User: The target is a DUF2171 domain-containing protein from an Actinomycetes bacterium, possibly just one domain of it.

Target sequence: MLIEHGWVAVGRDGAELGKVAEVVGDSGSDIFNGLSISHGLLRSKRYVPAELVGTITEGRIELDLDADSFAALDDYDESPQA

Starting antibody Fv, heavy and light chains: VH: EVQLVESGGGLVQPKGSLKLSCAASGFTFSDHKMNWVRQAPGKGLEWVARIESKSSGYATYYADSVKDRFTISRDDSQSMLYLQMNNLKTEDTAMYYCVRPGTGSDDDGNIQHRYYWGQGTLVTVSA VL: DIQMTQSTSSLSASLGDRVTISCRASQDVIKLLNWYQQKPDGTVKVLIYYASNLYSGVPSRFSGSGSGTDYSLTISNLEQEDIATYFCQQKARLPLTFGGGTKLEIK

Predicted starting complex, target first:
């Protein structure tokens, strides 16, 4: 089962946190690094490391963090940086 | 290169006001949340405030110690971050740092955590 | 709020030594923890992100470990340039909070 764009991400308490925007891996490997999760009306993205990804079922991913911890995560920058 | 340059520090009396600036360059400023972090002389680091990116609606958050006295703001067209400090107290004496947290990809597609810190601007609140 | 405690405020060690700096959180921070180095001139660099990942360009003699509430930074083969103050920071909840710092000196 492969994680796909648009799957629902839920927190430890079952609250919807957002939706999968991108599955992030290391260059040239199959290694799963993390997820970018889009949230809010403006569809901003936050980075969730793979270690915080819990149960995966079709269309749904449980994250091992609550809504407060999700709000504190770093933004995921889609543009390359110098 | 990414650069963050703080300015506007100085000597001010208690209950006074001061506005700090941080000039940003080398990245798309509007894409990034920004923080102020301070360090009192001889003390540790304290997070002061955050303002979210444009895509996150510019939401603001404050440490309890500065809430209702400090206002974080930004001007994306000028790539400037601000901290308006009102009703200053002696415990606000500190070096104030502009900080850009962030996670993104390098040229090879690998995830990088790129935290940039300015050099700081000193605020002294003294009677 | 999550309080971060670095129980050792200063350490003195010899060149070539292995030192470990501890950081304890008042509640689980789920490895969302950074380590910073602040040089005597005040400049701050990130060393470790997500508790154990080495930031790009940081020498491999630095390593981080821990989970839950207990975290540590280890410096092996201590060098003169490692004279600095080391801070942990939790990123699991606002307000973001730092440990009090551990000043490292070479005797």
């Amino acid at each position: 089962m492969l994680i796909e764009h648009g799957w629902v991400a839920v927190g430890r308490d079952g609250a919807e946190l957002g939706k999968v925007a991108e599955v992030v891996g290391d260059s040239g490997s199959d290694i799963f690094n993390g997820l970018s999760i889009s949230h809010g009306l403006l569809r901003s993205k936050r980075y969730v490391p793979a270690e915080l990804v819990g149960t995966i079922t079709e269309g749904r991913i449980e994250l091992d963090l609550d809504a407060d911890s999700f709000a504190a995560l770093d933004d995921y920058d889609e543009s390359p940086q110098a | 290169e990414v650069q963050l340059v703080e300015s506007g520090g100085g000597l001010v009396q208690p209950k006074g006001s001061l506005k700090l600036s941080c000039a940003a360059s080398g990245f798309t400023f509007s894409d990034h949340k920004m923080n102020w972090v301070r360090q009192a002389p001889g003390k540790g680091l304290e997070w002061v405030a955050r303002i979210e990116s444009k895509s996150s609606g510019y939401a603001t958050y404050y440490a309890d110690s500065v809430k209702d006295r400090f206002t974080i703001s930004r001007d994306d067209s000028q790539s400037m971050l601000y901290l308006q400090m009102n009703n200053l107290k002696t415990e606000d004496t500190a070096m104030y740092y502009c900080v850009r947290p962030g996670t993104g990809s390098d040229d090879d597609g690998n995830i990088q955590h790129r935290y940039y810190w300015g050099q700081g601007t000193l605020v002294t609140v003294s009677a | 709020d999550i309080q971060m405690t670095q129980s050792t405020s200063s350490l003195s060690a010899s060149l070539g030594d292995r030192v470990t700096i501890s950081c304890r959180a008042s509640q689980d921070v789920i490895k969302l923890l950074n380590w910073y180095q602040q040089k005597p001139d005040g400049t701050v660099k990130v060393l470790i992100y997500y508790a154990s990942n080495l930031y790009s360009g940081v020498p491999s003699r630095f390593s981080g470990s821990g989970s839950g509430t207990d975290y540590s930074l280890t410096i092996s083969n201590l060098e003169q340039e490692d004279i600095a103050t080391y801070f942990c920071q939790q990123k699991a909840r606002l307000p973001l909070t730092f440990g009090g710092g551990t000043k490292l000196e070479i005797k």

Where does the antibody sit?

Model: Every structure and every verdict on binding here comes from computational prediction, not measurement. Numbering is sequential along each chain, and antibody residues are marked heavy or light.

The site centers on an acidic target loop containing D74, D75, Y76 and D77, together with the strand residue Y47. Heavy CDR-H3 lies across this region, with CDR-H1 and CDR-H2 alongside. The light chain covers a hydrophobic patch around target L52 and L73, and forms salt bridges with target D66, D68 and D74. Each variant is made from and compared with the incumbent, the best design so far.

User: What does heavy T103Y do?

Model: It is expected to help, and this variant becomes the incumbent. In CDR-H3, the threonine rests against target Y47, hydrogen bonds to D74 and makes backbone bonds with D75 and D77. Tyrosine gives up those bonds but packs against both Y47 and D74, so its broad ring may cover this surface better.

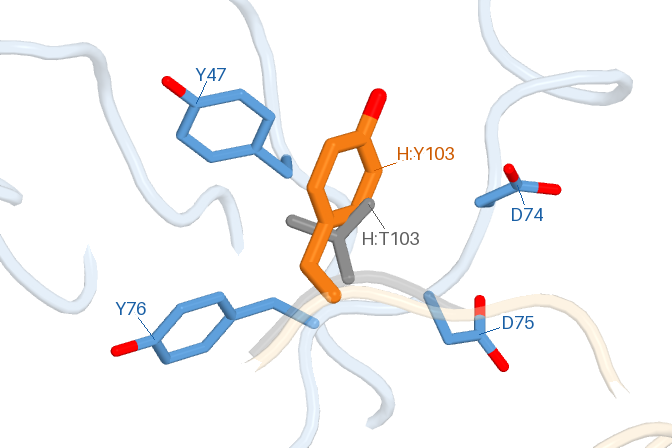
Heavy T103Y, with the old side chain in gray, the new one in orange and target Y47, D74, D75 and Y76 in blue. Throughout, dashed lines are the polar contacts of just the one model drawn; the discussion ignores those that don't recur across predictions.

User: What about light I30S?

Model: This variant is less likely to bind, by the model. The CDR-L1 isoleucine packs against target L52, which serine only grazes, and light Y50 loses its L52 contact too. Heavy CDR-H2 gains some contacts, but these apparently do not make up for uncovering a hydrophobic residue.

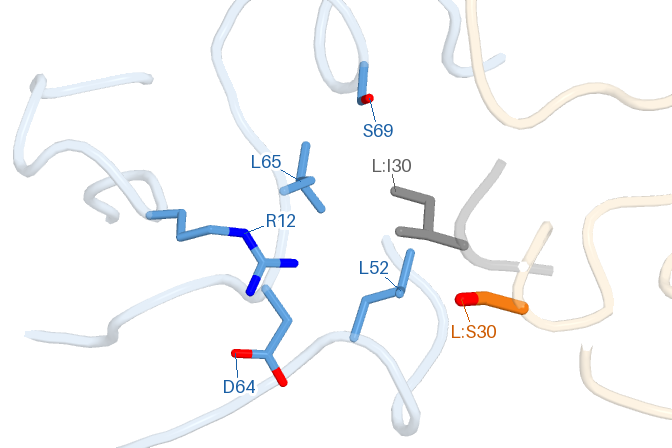
Light I30S beside target R12, L52, D64, L65 and S69.

User: And heavy R100T?

Model: The mutation is expected to hurt. In the incumbent, this CDR-H3 arginine has no lasting contact with the target, and threonine makes none either, so the contacts do not explain the result.

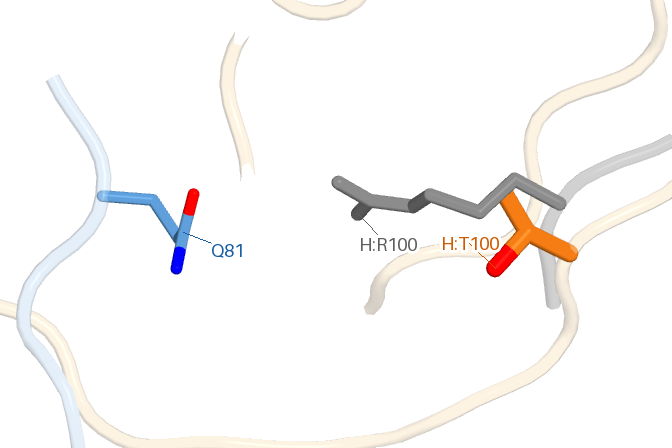
Heavy R100T with target Q81.

User: How do heavy G26P, D31S and Y103G fare together?

Model: They are expected to hurt. In CDR-H1, proline loses a marginal contact with target A82, while serine settles against target D77. Glycine at heavy 103 removes the ring that covers target Y47 and D74. That lost packing is a plausible cause, though no mutation is tested alone.

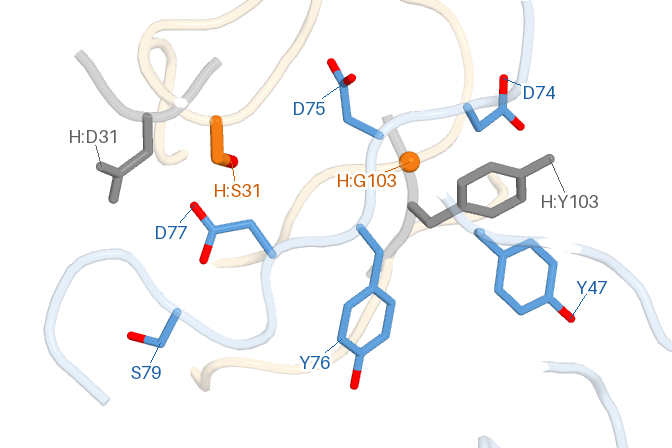
Heavy Y103G and D31S near target Y47, D74, D75, Y76, D77 and S79.

User: What happens with heavy K33V and E52K plus light I30N?

Model: By the model, this variant is far less likely to bind. It removes the salt bridge from heavy K33 to target D75, reverses the charge of heavy E52 near that aspartate, and puts a polar residue where light I30 meets target L52. The antibody can no longer be placed reliably, so there are no new contacts to interpret.

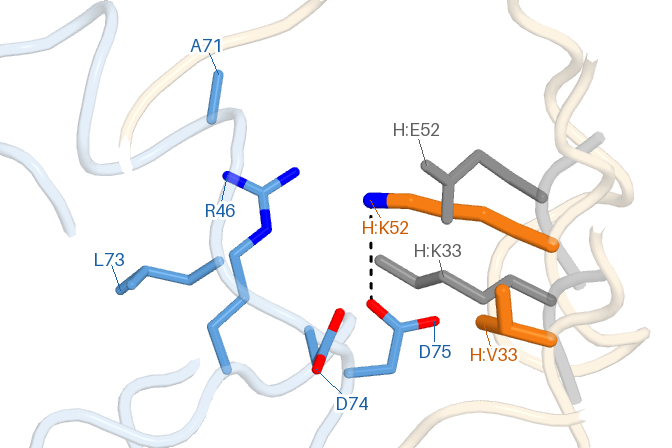
Heavy K33V and E52K with target R46, A71, L73, D74 and D75.

User: And heavy E52K alone?

Model: It is expected to hurt badly, again leaving no trustworthy placement. This CDR-H2 glutamate lies near the like-charged target D75, so lysine might seem a natural fit. However, target R46 and heavy K33 are in the same neighborhood, and another positive charge may be repelled there.

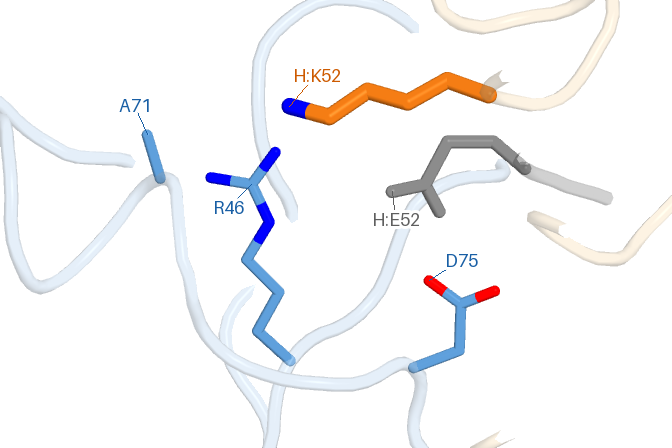
Heavy E52K with target R46, A71 and D75.

User: What does heavy Y115N change?

Model: The variant is about as likely to bind, by the model, so the incumbent stays. The CDR-H3 tyrosine hydrogen bonds to target D74, whereas asparagine has no consistent partner. That bond appears dispensable.

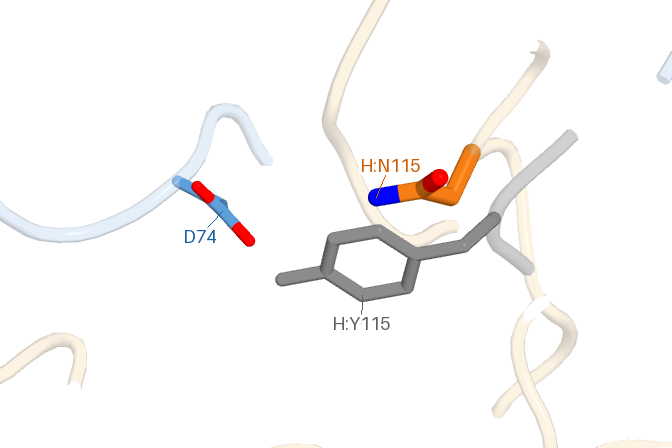
Heavy Y115N beside target D74.

User: How about heavy K33S?

Model: This variant is more likely to bind, by the model, and takes over as incumbent. The CDR-H1 lysine forms a salt bridge with target D75 and bonds to the backbone of target L73. Serine instead hydrogen bonds to D75 through both side chain and backbone. Meanwhile, heavy E52 exchanges its unfavorable closeness to D75 for a salt bridge with target R46. The smaller, neutral residue may let the surrounding charges pair more comfortably.

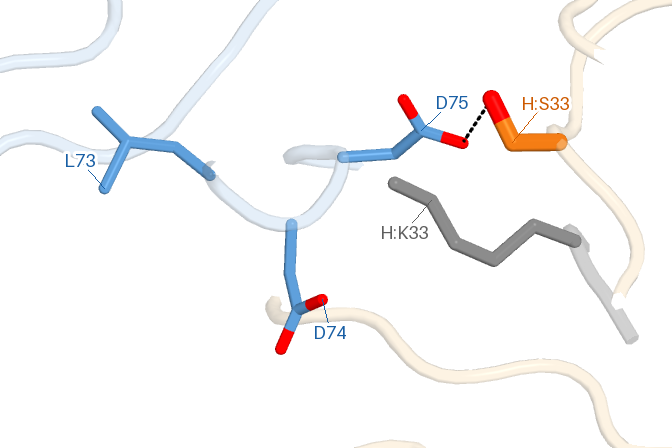
Heavy K33S beside target L73, D74 and D75.

User: What comes of heavy D106R and G109Y with light K31R?

Model: The combination is expected to hurt. Heavy D106 has no regular target contact, while the arginine reaches target N33 and pairs with target E51. However, light 31 loses its own salt bridge to E51, and heavy 109 loses a backbone bond to target G25. The antibody shifts, and heavy H32 lets go of target D77. No single mutation can be blamed.

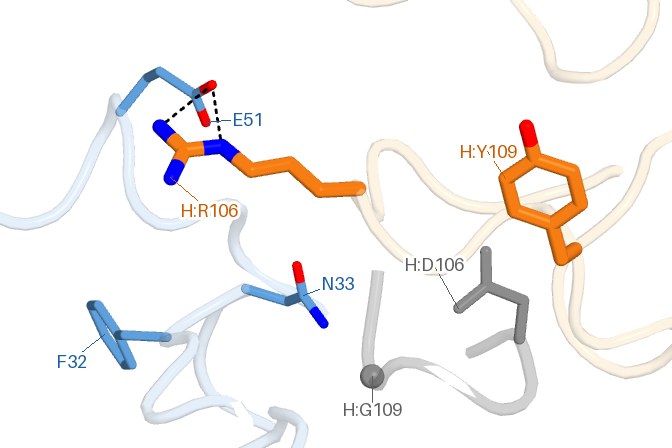
Heavy D106R and G109Y near target F32, N33 and E51, with the old binder overlaid on the new pose.

User: And heavy G104Y, D106R and H113Y?

Model: Together they are expected to help, and all three join the incumbent. These CDR-H3 positions start with little or no target contact. Now heavy Y104 packs against target Y47, D74 and Y76 and makes backbone bonds with D75 and D77. Heavy R106 forms a salt bridge with target E22, bonds to the backbones of G25 and D77, and lies against Y76 and E78. Heavy Y113 both packs against and hydrogen bonds to target D74.

Heavy Y103 now rests on target D75, D77 and Q81, and some CDR-H1 contacts disappear. Wider coverage of the acidic loop probably outweighs those losses, but the credit belongs to the set.

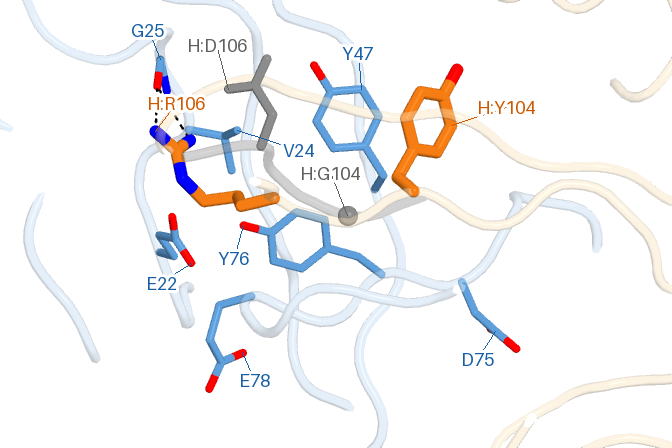
Heavy D106R and G104Y among target E22, V24, G25, Y47, D75, Y76 and E78.

User: What does heavy Y113S do?

Model: Binding becomes less likely, by the model. Serine scarcely reaches target D74, losing the tyrosine's packing and hydrogen bond. Heavy R106 also loses its hold on target Y76, D77 and E78, which suggests that the ring helps position the rest of CDR-H3.

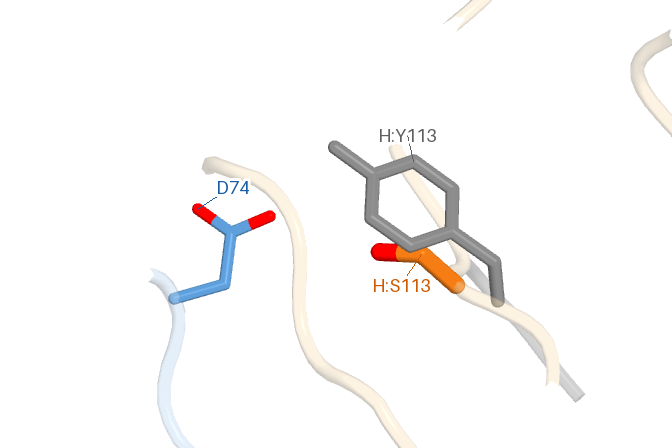
Heavy Y113S beside target D74.

User: And heavy Y113K?

Model: It is expected to hurt a great deal. Lysine replaces the tyrosine's contacts with a salt bridge to target D74, while heavy R106 loses contacts with target G25 and Y76. As with serine, the missing ring seems to matter, and an opposite charge is apparently no substitute.

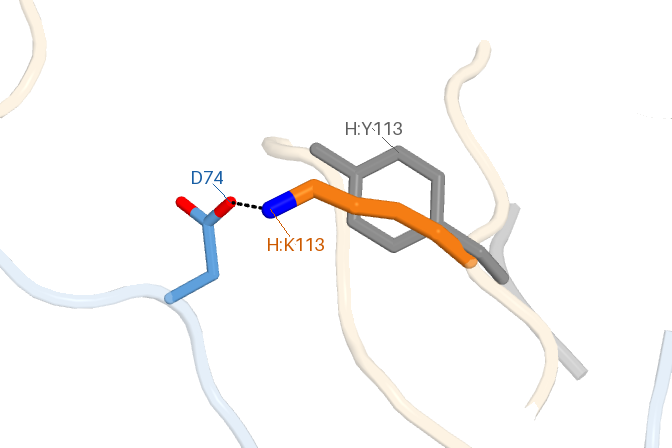
Heavy Y113K beside target D74.

User: What about heavy Y103V and N110G with light A92F?

Model: This variant is much less likely to bind, by the model. Valine only brushes target D75 and D77, where tyrosine packs, and glycine drops faint contacts with target D26 and S27. In CDR-L3, phenylalanine leans on target S69, but the backbone hydrogen bond to it is gone. The antibody also shifts, and the separate effects cannot be untangled.

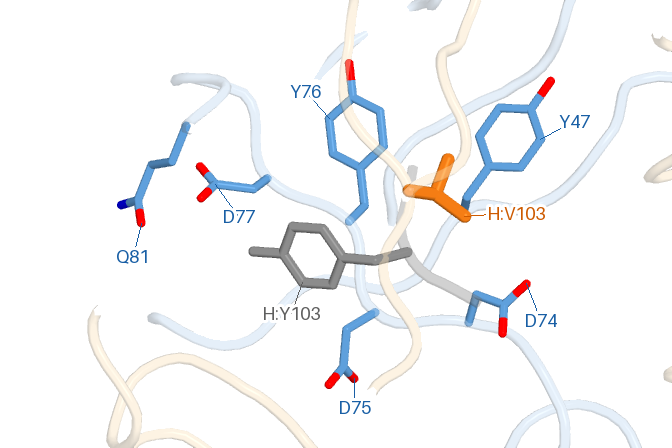
Heavy Y103V with target Y47, D74, D75, Y76, D77 and Q81.

User: How does heavy G26A fare?

Model: It is expected to make little difference and is not kept. Glycine and alanine both just skim target A82, consistent with a position at the rim of the interface.

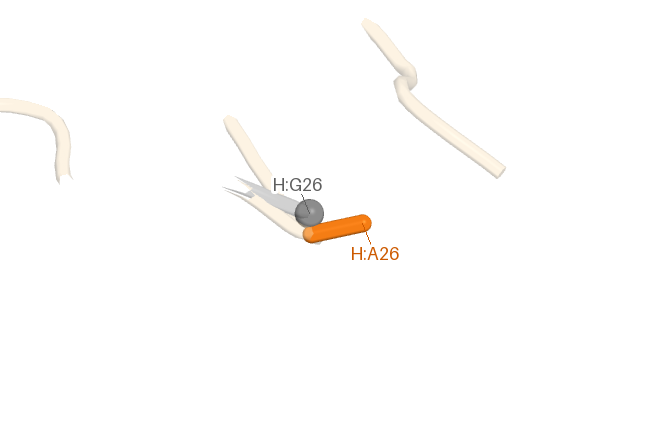
Heavy G26A, with no target residue close enough to draw.

User: And heavy D31E?

Model: The modelled likelihood of binding stays about level, and the incumbent stands. Glutamate adds a hydrogen bond to target Q81 but, like aspartate, keeps a negative charge near target D77. Heavy R106 loses its backbone bond to D77, so gain and loss may cancel.

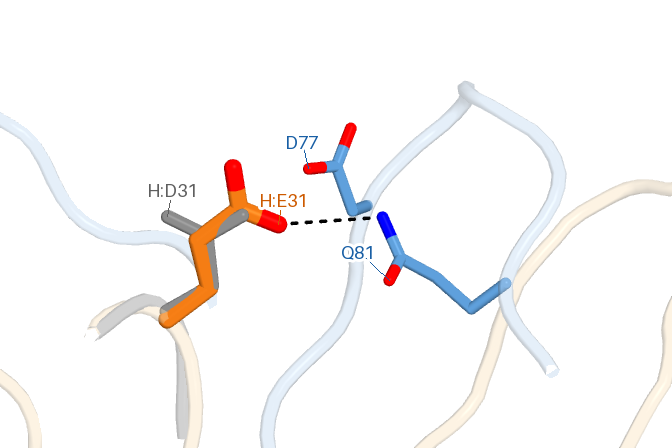
Heavy D31E near target D77 and Q81.

User: What happens with heavy K54L plus light I30V and A92Q?

Model: These mutations are expected to hurt. Leucine packs against target L42, which lysine hardly meets. Valine still contacts target L52, and glutamine adds a side-chain hydrogen bond to target S69 while retaining the backbone one. These seemingly favorable contacts leave the outcome unexplained.

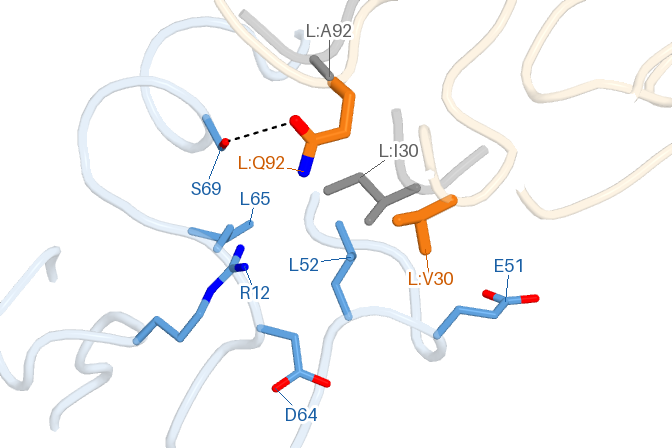
Light A92Q and I30V near target R12, E51, L52, D64, L65 and S69.

User: What about heavy R106K?

Model: It is expected neither to help nor to hurt appreciably, so arginine stays. Lysine keeps the salt bridge to target E22, the bond to the G25 backbone and the packing against E78, while losing the Y76 and D77 contacts. A long, positive side chain may be the main requirement here.

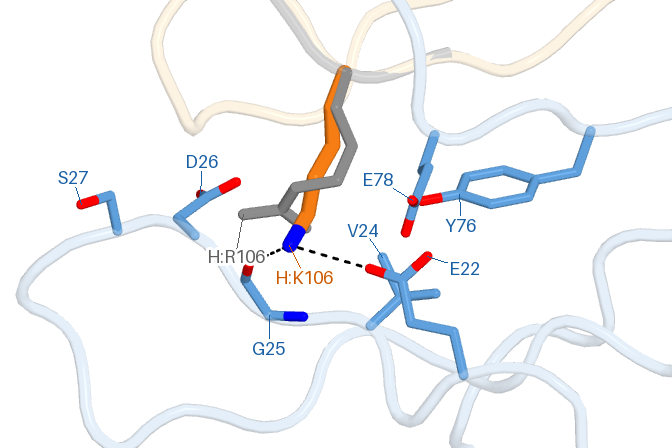
Heavy R106K among target E22, V24, G25, D26, S27, Y76 and E78.

User: And light L94S?

Model: By the model, binding is about equally likely, and the mutation is not carried forward. Either CDR-L3 side chain makes only glancing contact with target A72, so the leucine probably contributes little.

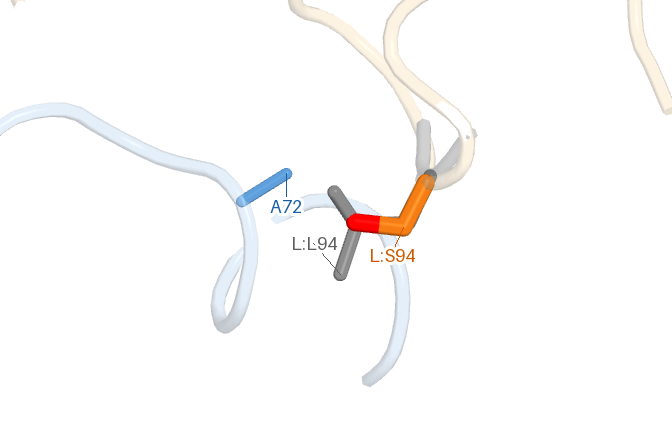
Light L94S beside target A72.

User: Which design is best overall?

Model: It is the incumbent carrying heavy K33S, T103Y, G104Y, D106R and H113Y, with the light chain unchanged. By the model, it is far more likely to bind than the starting antibody, and its interface is predicted with confidence.

Final sequence: VH: EVQLVESGGGLVQPKGSLKLSCAASGFTFSDHSMNWVRQAPGKGLEWVARIESKSSGYATYYADSVKDRFTISRDDSQSMLYLQMNNLKTEDTAMYYCVRPGYYSRDDGNIQYRYYWGQGTLVTVSA VL: DIQMTQSTSSLSASLGDRVTISCRASQDVIKLLNWYQQKPDGTVKVLIYYASNLYSGVPSRFSGSGSGTDYSLTISNLEQEDIATYFCQQKARLPLTFGGGTKLEIK

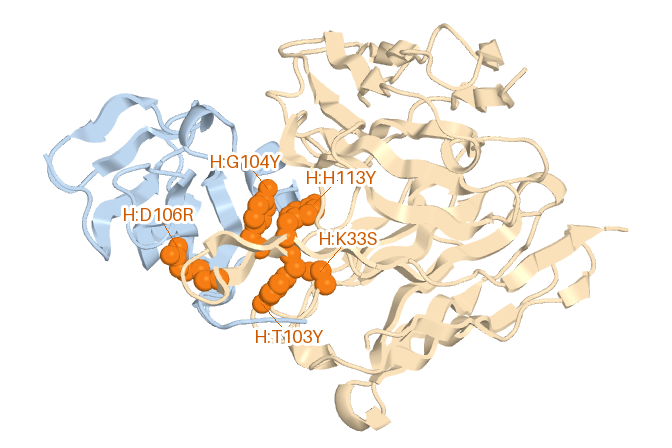
The final complex, with the target in pale blue, the binder in pale orange and side chains that differ from the start as orange spheres.

User: What does this target want from a binder?

Model: The predictions favor a CDR-H3 that covers target Y47 and the acidic D74 to E78 stretch with aromatic rings. That means tyrosines at heavy 103, 104 and 113, with single mutations supporting 103 and 113. They also favor arginine or lysine at heavy 106, reaching target E22, although arginine arrives as part of an improvement only alongside heavy Y104 and Y113.

Nearby, they favor a small hydrogen-bonding residue at heavy 33 for target D75, and glutamate at heavy 52 for target R46. In the best predicted complex, hydrophobic light I30 and L32 cover target L52, while light K31, K91 and R93 pair with target acids.

The predictions argue against shrinking heavy 103, putting serine or lysine at heavy 113, making light 30 small and polar, or replacing heavy R100 with threonine. They also warn against adding positive charge simply because the site is acidic: lysine at heavy 52 or 113 is expected to hurt severely, despite a nearby target aspartate.